# Reading a minibinder interface on a Laceyella N-acetyltransferase

The target, a RimJ/RimL family protein N-acetyltransferase from Laceyella: MHIRPVKHTDADMLFTFFEQLDRETNFLLFEPGERNPSRQRQEIRLQQILESNSERMWVVTDEQRISGYLGLRRGNVHRNRHAAIIAMGLLQSCCGQGWGAKLLQHAESWARGHQIHRLGLTVMTHNERALRLYQKQGFVIEGLQKDSLLVNGTYVDEYLMAKILT

The starting design, a 63-residue minibinder: MSEKERLEIAIRRVWRRIQEKYRAGKLTEGRFELAKRFFEDMLQGKGDVRDLYEGLKEILKLN

Predicted complex (target, then binder):
Amino acid sequence: MHIRPVKHTDADMLFTFFEQLDRETNFLLFEPGERNPSRQRQEIRLQQILESNSERMWVVTDEQRISGYLGLRRGNVHRNRHAAIIAMGLLQSCCGQGWGAKLLQHAESWARGHQIHRLGLTVMTHNERALRLYQKQGFVIEGLQKDSLLVNGTYVDEYLMAKILT
Amino acid sequence: MSEKERLEIAIRRVWRRIQEKYRAGKLTEGRFELAKRFFEDMLQGKGDVRDLYEGLKEILKLN
């Protein structure tokens, strides 16, 4: 497998990937079926990303399947264009093989080359694997959002994390 | 008239509006080609007609 930017022809693989990702875990924002209620919605979202000046997406793929992603959205005004937020996810079959670190390193390298000074993210406080990964990659906790999500009838806290790029 | 037939009529109306928006230079080439494929899928009986209709409405709303 390898990391590359998302491309126009990825719509079907992305739809399948996100459906599987959202079924595998409760640690991401979306319940199953909520992210993309149809393949058409996934295709439109992909087109928006590809045309965007402020969004980027990379995938982990063997060109037959997508097994991981990282999305980046940079600020769209002068005062916040130096900052971006990221979200990432890996299928369970792809976890524990260093792909999370590789995605983050790829996004950081791209960010440094594009005048981005700050990367931010949120992570559920119970997501120990993701927290360890982010801390190893130099992200630090900046705050706690109490009860920011309702997951299977239970309120869940999130950490706000960031990495300052020099 | 069936729900499918009603949706197909609605799709033709939305498609006409998308073509007008594209001719006016208010829709990107990539978004127009995506809408065209959704419309062609409807003509060929491919995909869920409700999903195609909702997709075309979404594209019409994009800048």

The site lay along a helical stretch of the target bearing Gln40, Arg41, Glu43, Ile44, Gln47, Gln48 and Glu51, with Ser38 in the preceding loop. The binder faced it with its second and third helices and nearby loops.

All structures and binding effects here were model predictions, and experiments might tell a different story. Every substitution was made in the binder, and each variant was compared with the reference, the best design up to that point.

## Helices 2 and 3 around target Glu43

Phe38Lys made predicted binding much weaker than in the starting design. In helix 2, Phe38 had rested against the target's Gln40, Glu43 and Ile44, but the lysine variant could not be placed with confidence. A flexible, charged chain was probably a poor replacement for the broad nonpolar ring, even with a glutamate nearby.

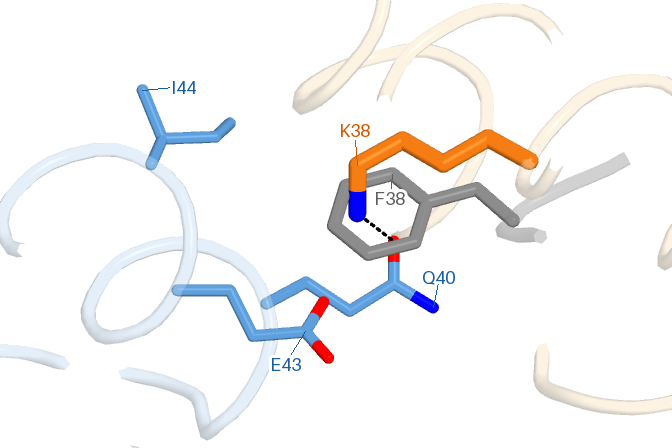
Phe38Lys beside target Gln40, Glu43 and Ile44, with the old side chain gray, the new one orange and target residues blue. These views use one predicted model apiece and draw its polar contacts as dashes; only those that persist from model to model count as bonds in the text.

With Asp41Arg/Gly55Ala, computed binding went up, and this variant became the reference. In helix 2, Asp41 had made no lasting contact, whereas arginine formed a salt bridge to target Glu43, replacing the one from binder Arg37. In helix 3, Gly55 had only grazed target Ile44, while alanine packed against target Gln40. Better charge pairing and a small space-filling methyl group were both plausible benefits, but their effects could not be separated.

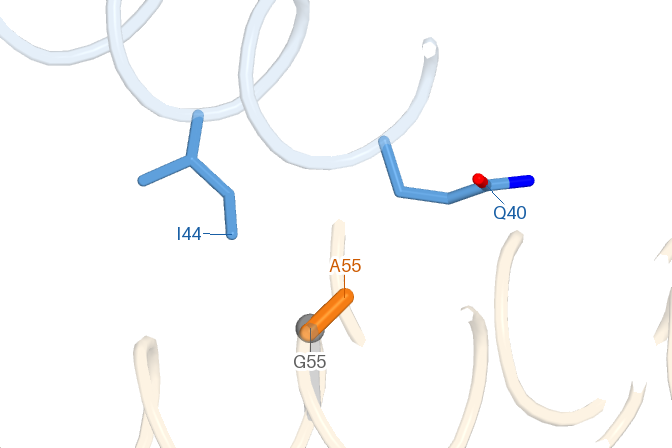
Gly55Ala with target Gln40 and Ile44.

Gly30Lys/Arg41Asn was a far poorer predicted binder. Gly30, in helix 2, had brushed the target's Gln47 and Glu51; lysine packed against Gln47 and His8 and hydrogen-bonded to the latter. Asn41 lost the salt bridge to target Glu43, which binder Arg37 took back. New contacts thus did not guarantee a gain, though either substitution could have caused the drop.

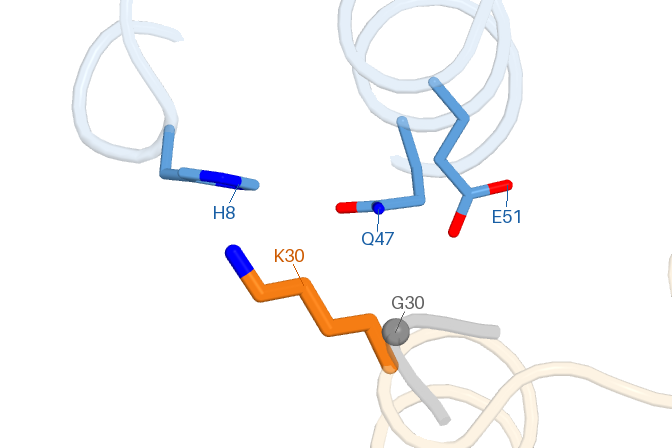
Gly30Lys with target His8, Gln47 and Glu51.

## The face against target Ile44 and its borders

Computed binding fell sharply with Leu34Asp/Glu58Asp, and no reliable pose emerged. Leu34 in helix 2 had lain against the target's Glu43 and Ile44, and Glu58 in helix 3 against Ile44. Both replacements offered less nonpolar surface, and Asp34 may also have been repelled by Glu43.

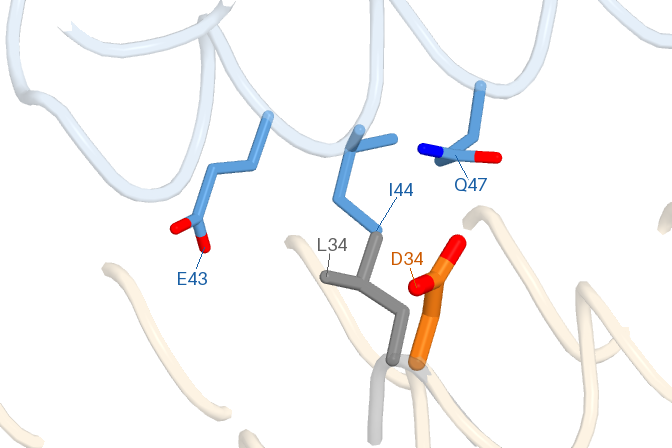
Leu34Asp with target Glu43, Ile44 and Gln47.

Glu33Arg left predicted binding about the same, so the reference stayed. Neither side chain at this helix 2 position made steady contact with the target, which probably explained why reversing the charge mattered so little.

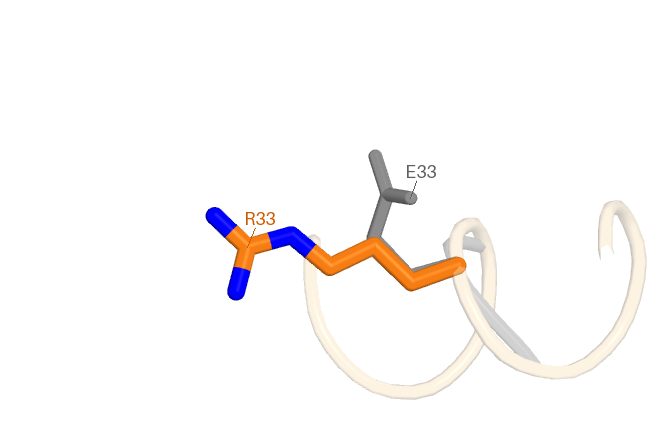
Glu33Arg, with no target residue close enough to be drawn.

Phe38Leu was far inferior by the score. The ring's packing on the target's Gln40, Glu43 and Ile44 gave way to an uncertain pose. Since leucine is also hydrophobic, the position seemed to need phenylalanine's size or flat shape as well.

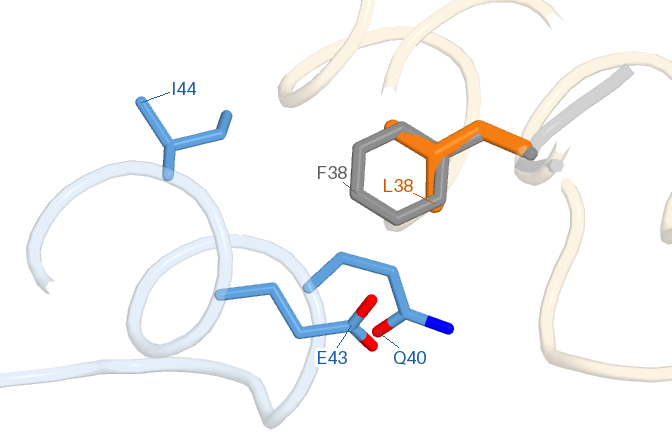
Phe38Leu with target Gln40, Glu43 and Ile44.

For Phe38Gly/Leu62Phe, predicted binding was much weaker, with no dependable placement. Glycine removed the ring altogether and can destabilize a helix. The other substitution enlarged a loop residue near the binder's C-terminus that had touched target Gln48, and its own effect remained unknown.

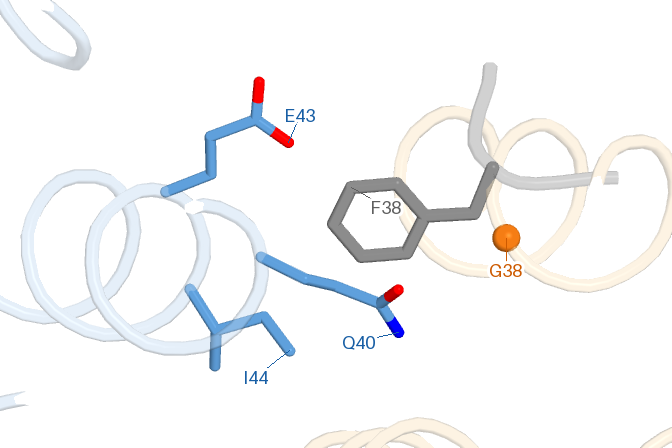
Phe38Gly with target Gln40, Glu43 and Ile44.

Phe38Val also sent computed binding steeply down and left the pose unresolved. Short and branched near the backbone, valine probably could not span the target's Gln40, Glu43 and Ile44 as the ring had.

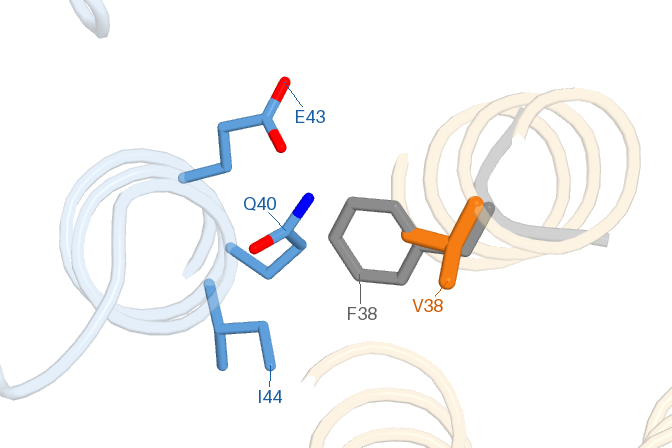
Phe38Val with target Gln40, Glu43 and Ile44.

Thr28His/Ile59Trp gave a much poorer predicted binder that lacked a trustworthy pose. From its loop, Thr28 had packed against and hydrogen-bonded to target Glu51, while Ile59 in helix 3 had met target Ile44. Either larger ring could have disturbed a close fit.

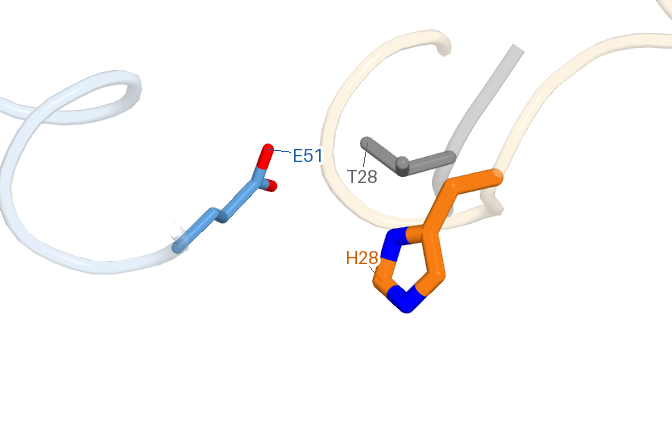
Thr28His with target Glu51.

Predicted binding was far weaker with Leu34Arg, and the model found no convincing arrangement. Arginine might in principle have paired with target Glu43, but leucine had also covered target Ile44. Like the aspartate variant, this one suggested that charge did not suit the spot.

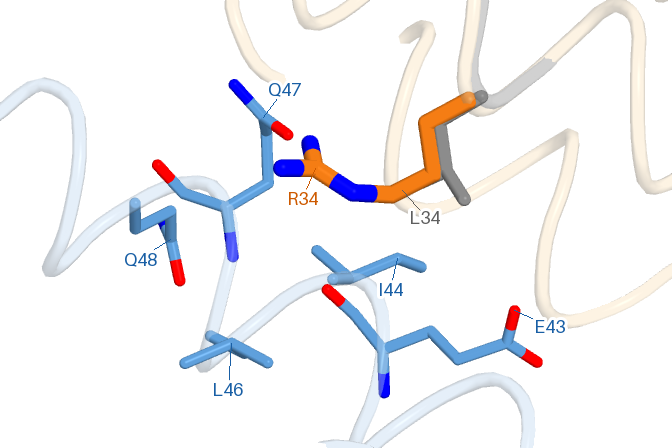
Leu34Arg laid onto the earlier design's pose, with target Glu43, Ile44, Leu46, Gln47 and Gln48.

## From target Gln40 to Glu51

Gly47Asp raised computed binding and was carried forward in the new reference. The loop glycine had made no persistent contact, whereas aspartate hydrogen-bonded to target Gln40. A carboxylate readily accepts a hydrogen bond from a glutamine amide, and this added link probably accounted for the gain.

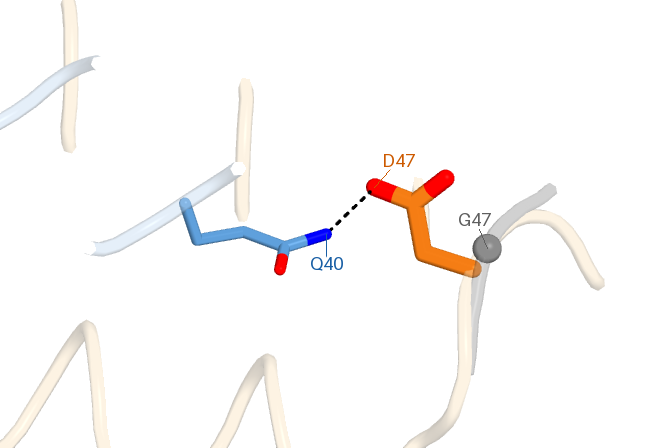
Gly47Asp with target Gln40.

Leu34Phe proved a far poorer predicted binder, with no secure pose. It kept a nonpolar side chain where leucine had met the target's Glu43 and Ile44, but a wider, more rigid one. Together with the charged replacements, it suggested that both shape and polarity mattered here.

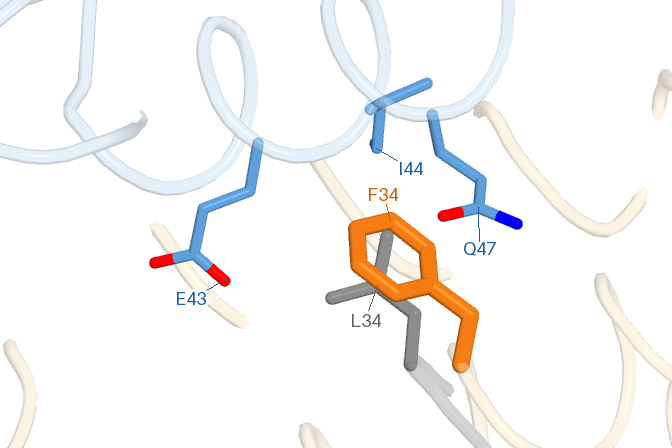
Leu34Phe with target Glu43, Ile44 and Gln47.

With Arg31Met/Ala55Phe, computed binding dropped a long way. In helix 2, Arg31 had packed against target Glu51 and formed a salt bridge with it; methionine lay against the target's Gln47 and Gln48 instead. Phe55 kept alanine's contact with target Gln40 and added Ile44, but binder Asp51 and Leu52 lost their packing on target Ser38 and Gln40, respectively. The ring may have pushed helix 3 away, although this pair alone could not assign the blame.

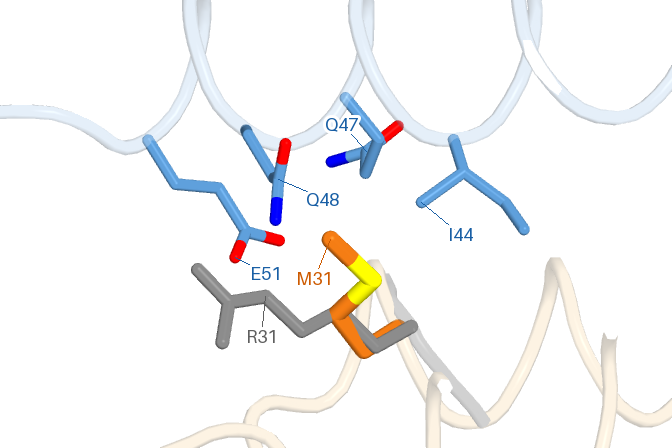
Arg31Met with target Ile44, Gln47, Gln48 and Glu51.

Ala55Met was greatly inferior by the score and yielded no confident complex. Alanine had fitted against target Gln40, and the longer chain probably needed more room than that gap offered.

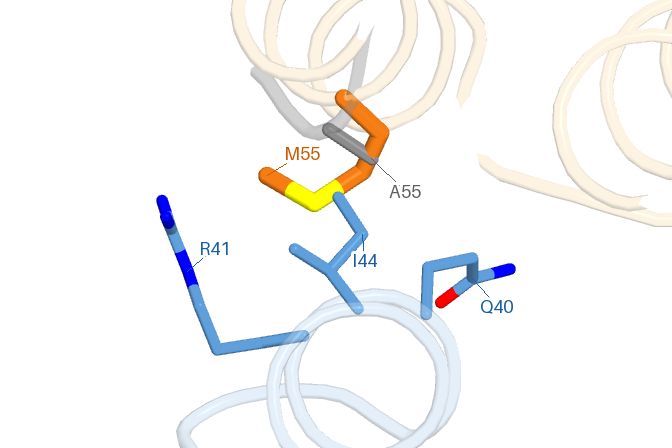
Ala55Met with target Gln40, Arg41 and Ile44.

Phe38Ala/Leu62Arg weakened predicted binding severely, again leaving the pose in doubt. Alanine cut the ring facing the target's Gln40, Glu43 and Ile44 back to a methyl group, while arginine put a charge at the binder's C-terminal loop. The loss matched the other Phe38 replacements, but Arg62 may have contributed.

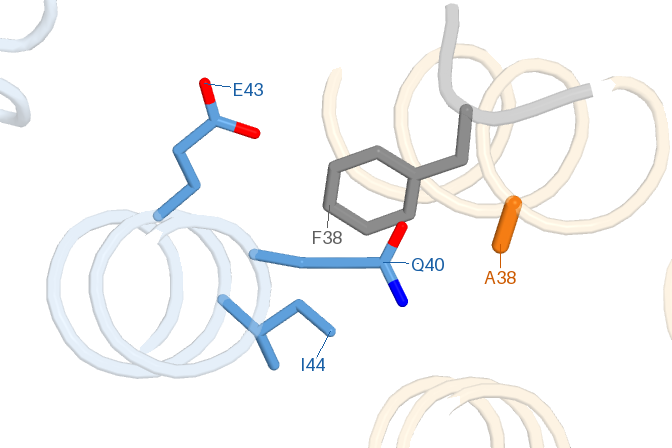
Phe38Ala with target Gln40, Glu43 and Ile44.

Arg31Met on its own made predicted binding stronger and joined the reference. The salt bridge to target Glu51 disappeared, as did binder Leu52's packing on target Gln40. However, methionine settled against the target's Ile44 and Gln47, and a hydrogen bond involving the backbone linked it to Glu51. Extending the nonpolar cover over Ile44 apparently outweighed the lost charge pair. This result also pointed to Phe55 as the liability in Arg31Met/Ala55Phe.

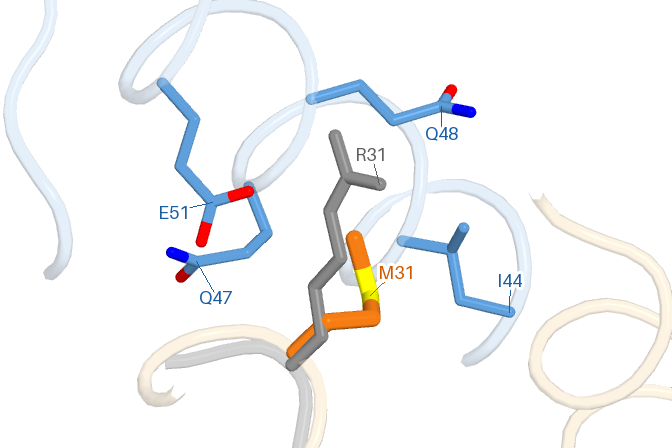
Arg31Met with target Ile44, Gln47, Gln48 and Glu51.

## The outer part of helix 3 and the middle of helix 2

Computed binding was essentially unchanged by Glu58Gln, which was not kept. Like glutamate, glutamine packed against the target's Arg41 and Ile44. It added a hydrogen bond to that arginine, and binder Leu52 regained target Gln40. These extra contacts brought no clear gain, perhaps because removing the negative charge beside an arginine offset them.

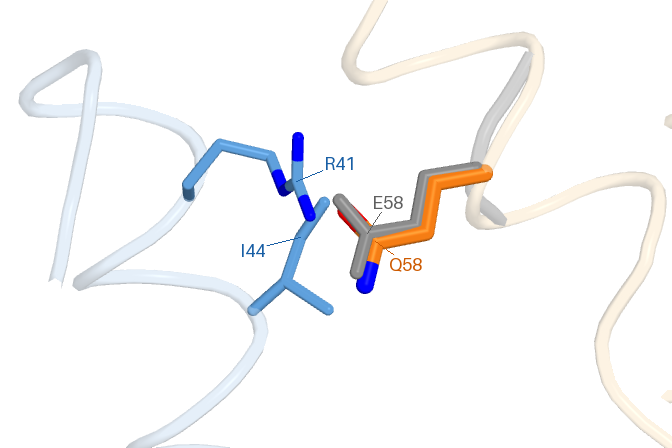
Glu58Gln with target Arg41 and Ile44.

Leu52Phe lowered computed binding. In helix 3, leucine had been only just in reach of target Gln40, whereas phenylalanine packed against it. The contacts did not explain the decline.

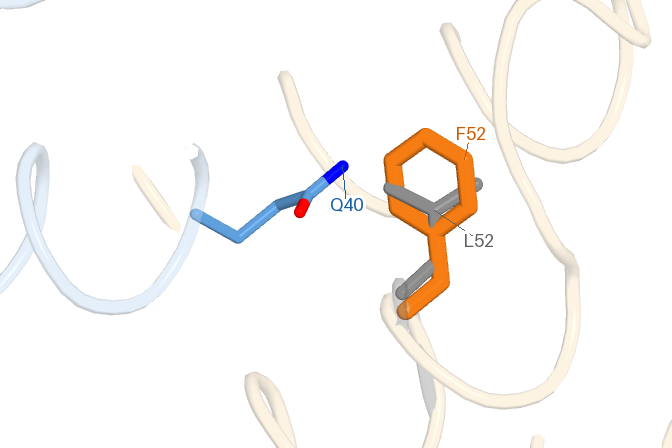
Leu52Phe with target Gln40.

Arg37Ala/Phe38Ala was a much poorer predicted binder. Position 37 had no stable target contact before or after. Ala38 retained none of the ring's packing on the target's Gln40, Glu43 and Ile44, and binder Met31 lost its hydrogen bond to target Glu51. Removing the ring was the likelier cause, although Arg37Ala was never tested alone.

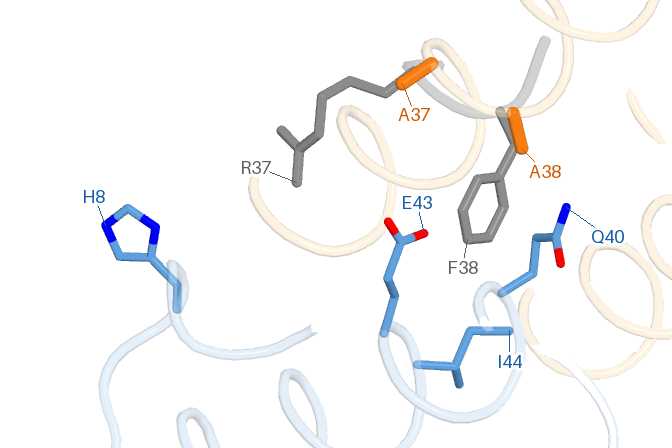
Phe38Ala and Arg37Ala with target His8, Gln40, Glu43 and Ile44.

## The assembled interface

The best design combined Arg31Met, Asp41Arg, Gly47Asp and Gly55Ala. Its predicted binding was far stronger than that of the starting design, and its interface was modelled with confidence.

Its sequence was: MSEKERLEIAIRRVWRRIQEKYRAGKLTEGMFELAKRFFERMLQGKDDVRDLYEALKEILKLN

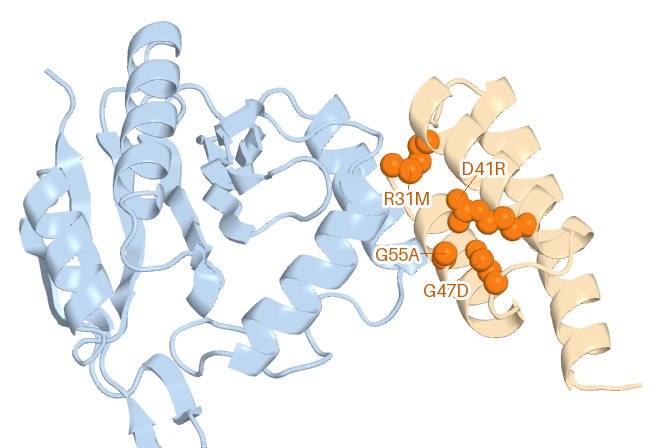
The whole final complex, with the target pale blue, the binder pale orange and the side chains that differ from the start as orange spheres.

## What the predictions favored

The predictions favored close nonpolar packing around target Ile44, supplied by binder Met31, Leu34, Phe38 and Ile59. Position 38 called for the broad phenylalanine ring, position 34 for a medium aliphatic chain, and position 31 for methionine over arginine. Beside them, binder position 58 accepted glutamate or glutamine, while position 55 did best with a small alanine against target Gln40.

Polar partners bordered this core. Binder Asp47 hydrogen-bonded to target Gln40, binder Arg41 paired with target Glu43, and binder Thr28 hydrogen-bonded to target Glu51, while binder Asp51 rested on target Ser38. Of these four, only Asp47 was tested by a single substitution.

The changes to avoid were smaller or charged replacements for Phe38, charge or a ring at position 34, bulk at position 55 and phenylalanine at position 52. Added contacts alone were a poor guide, and the model seemed to reward them only when they suited the fit of the core.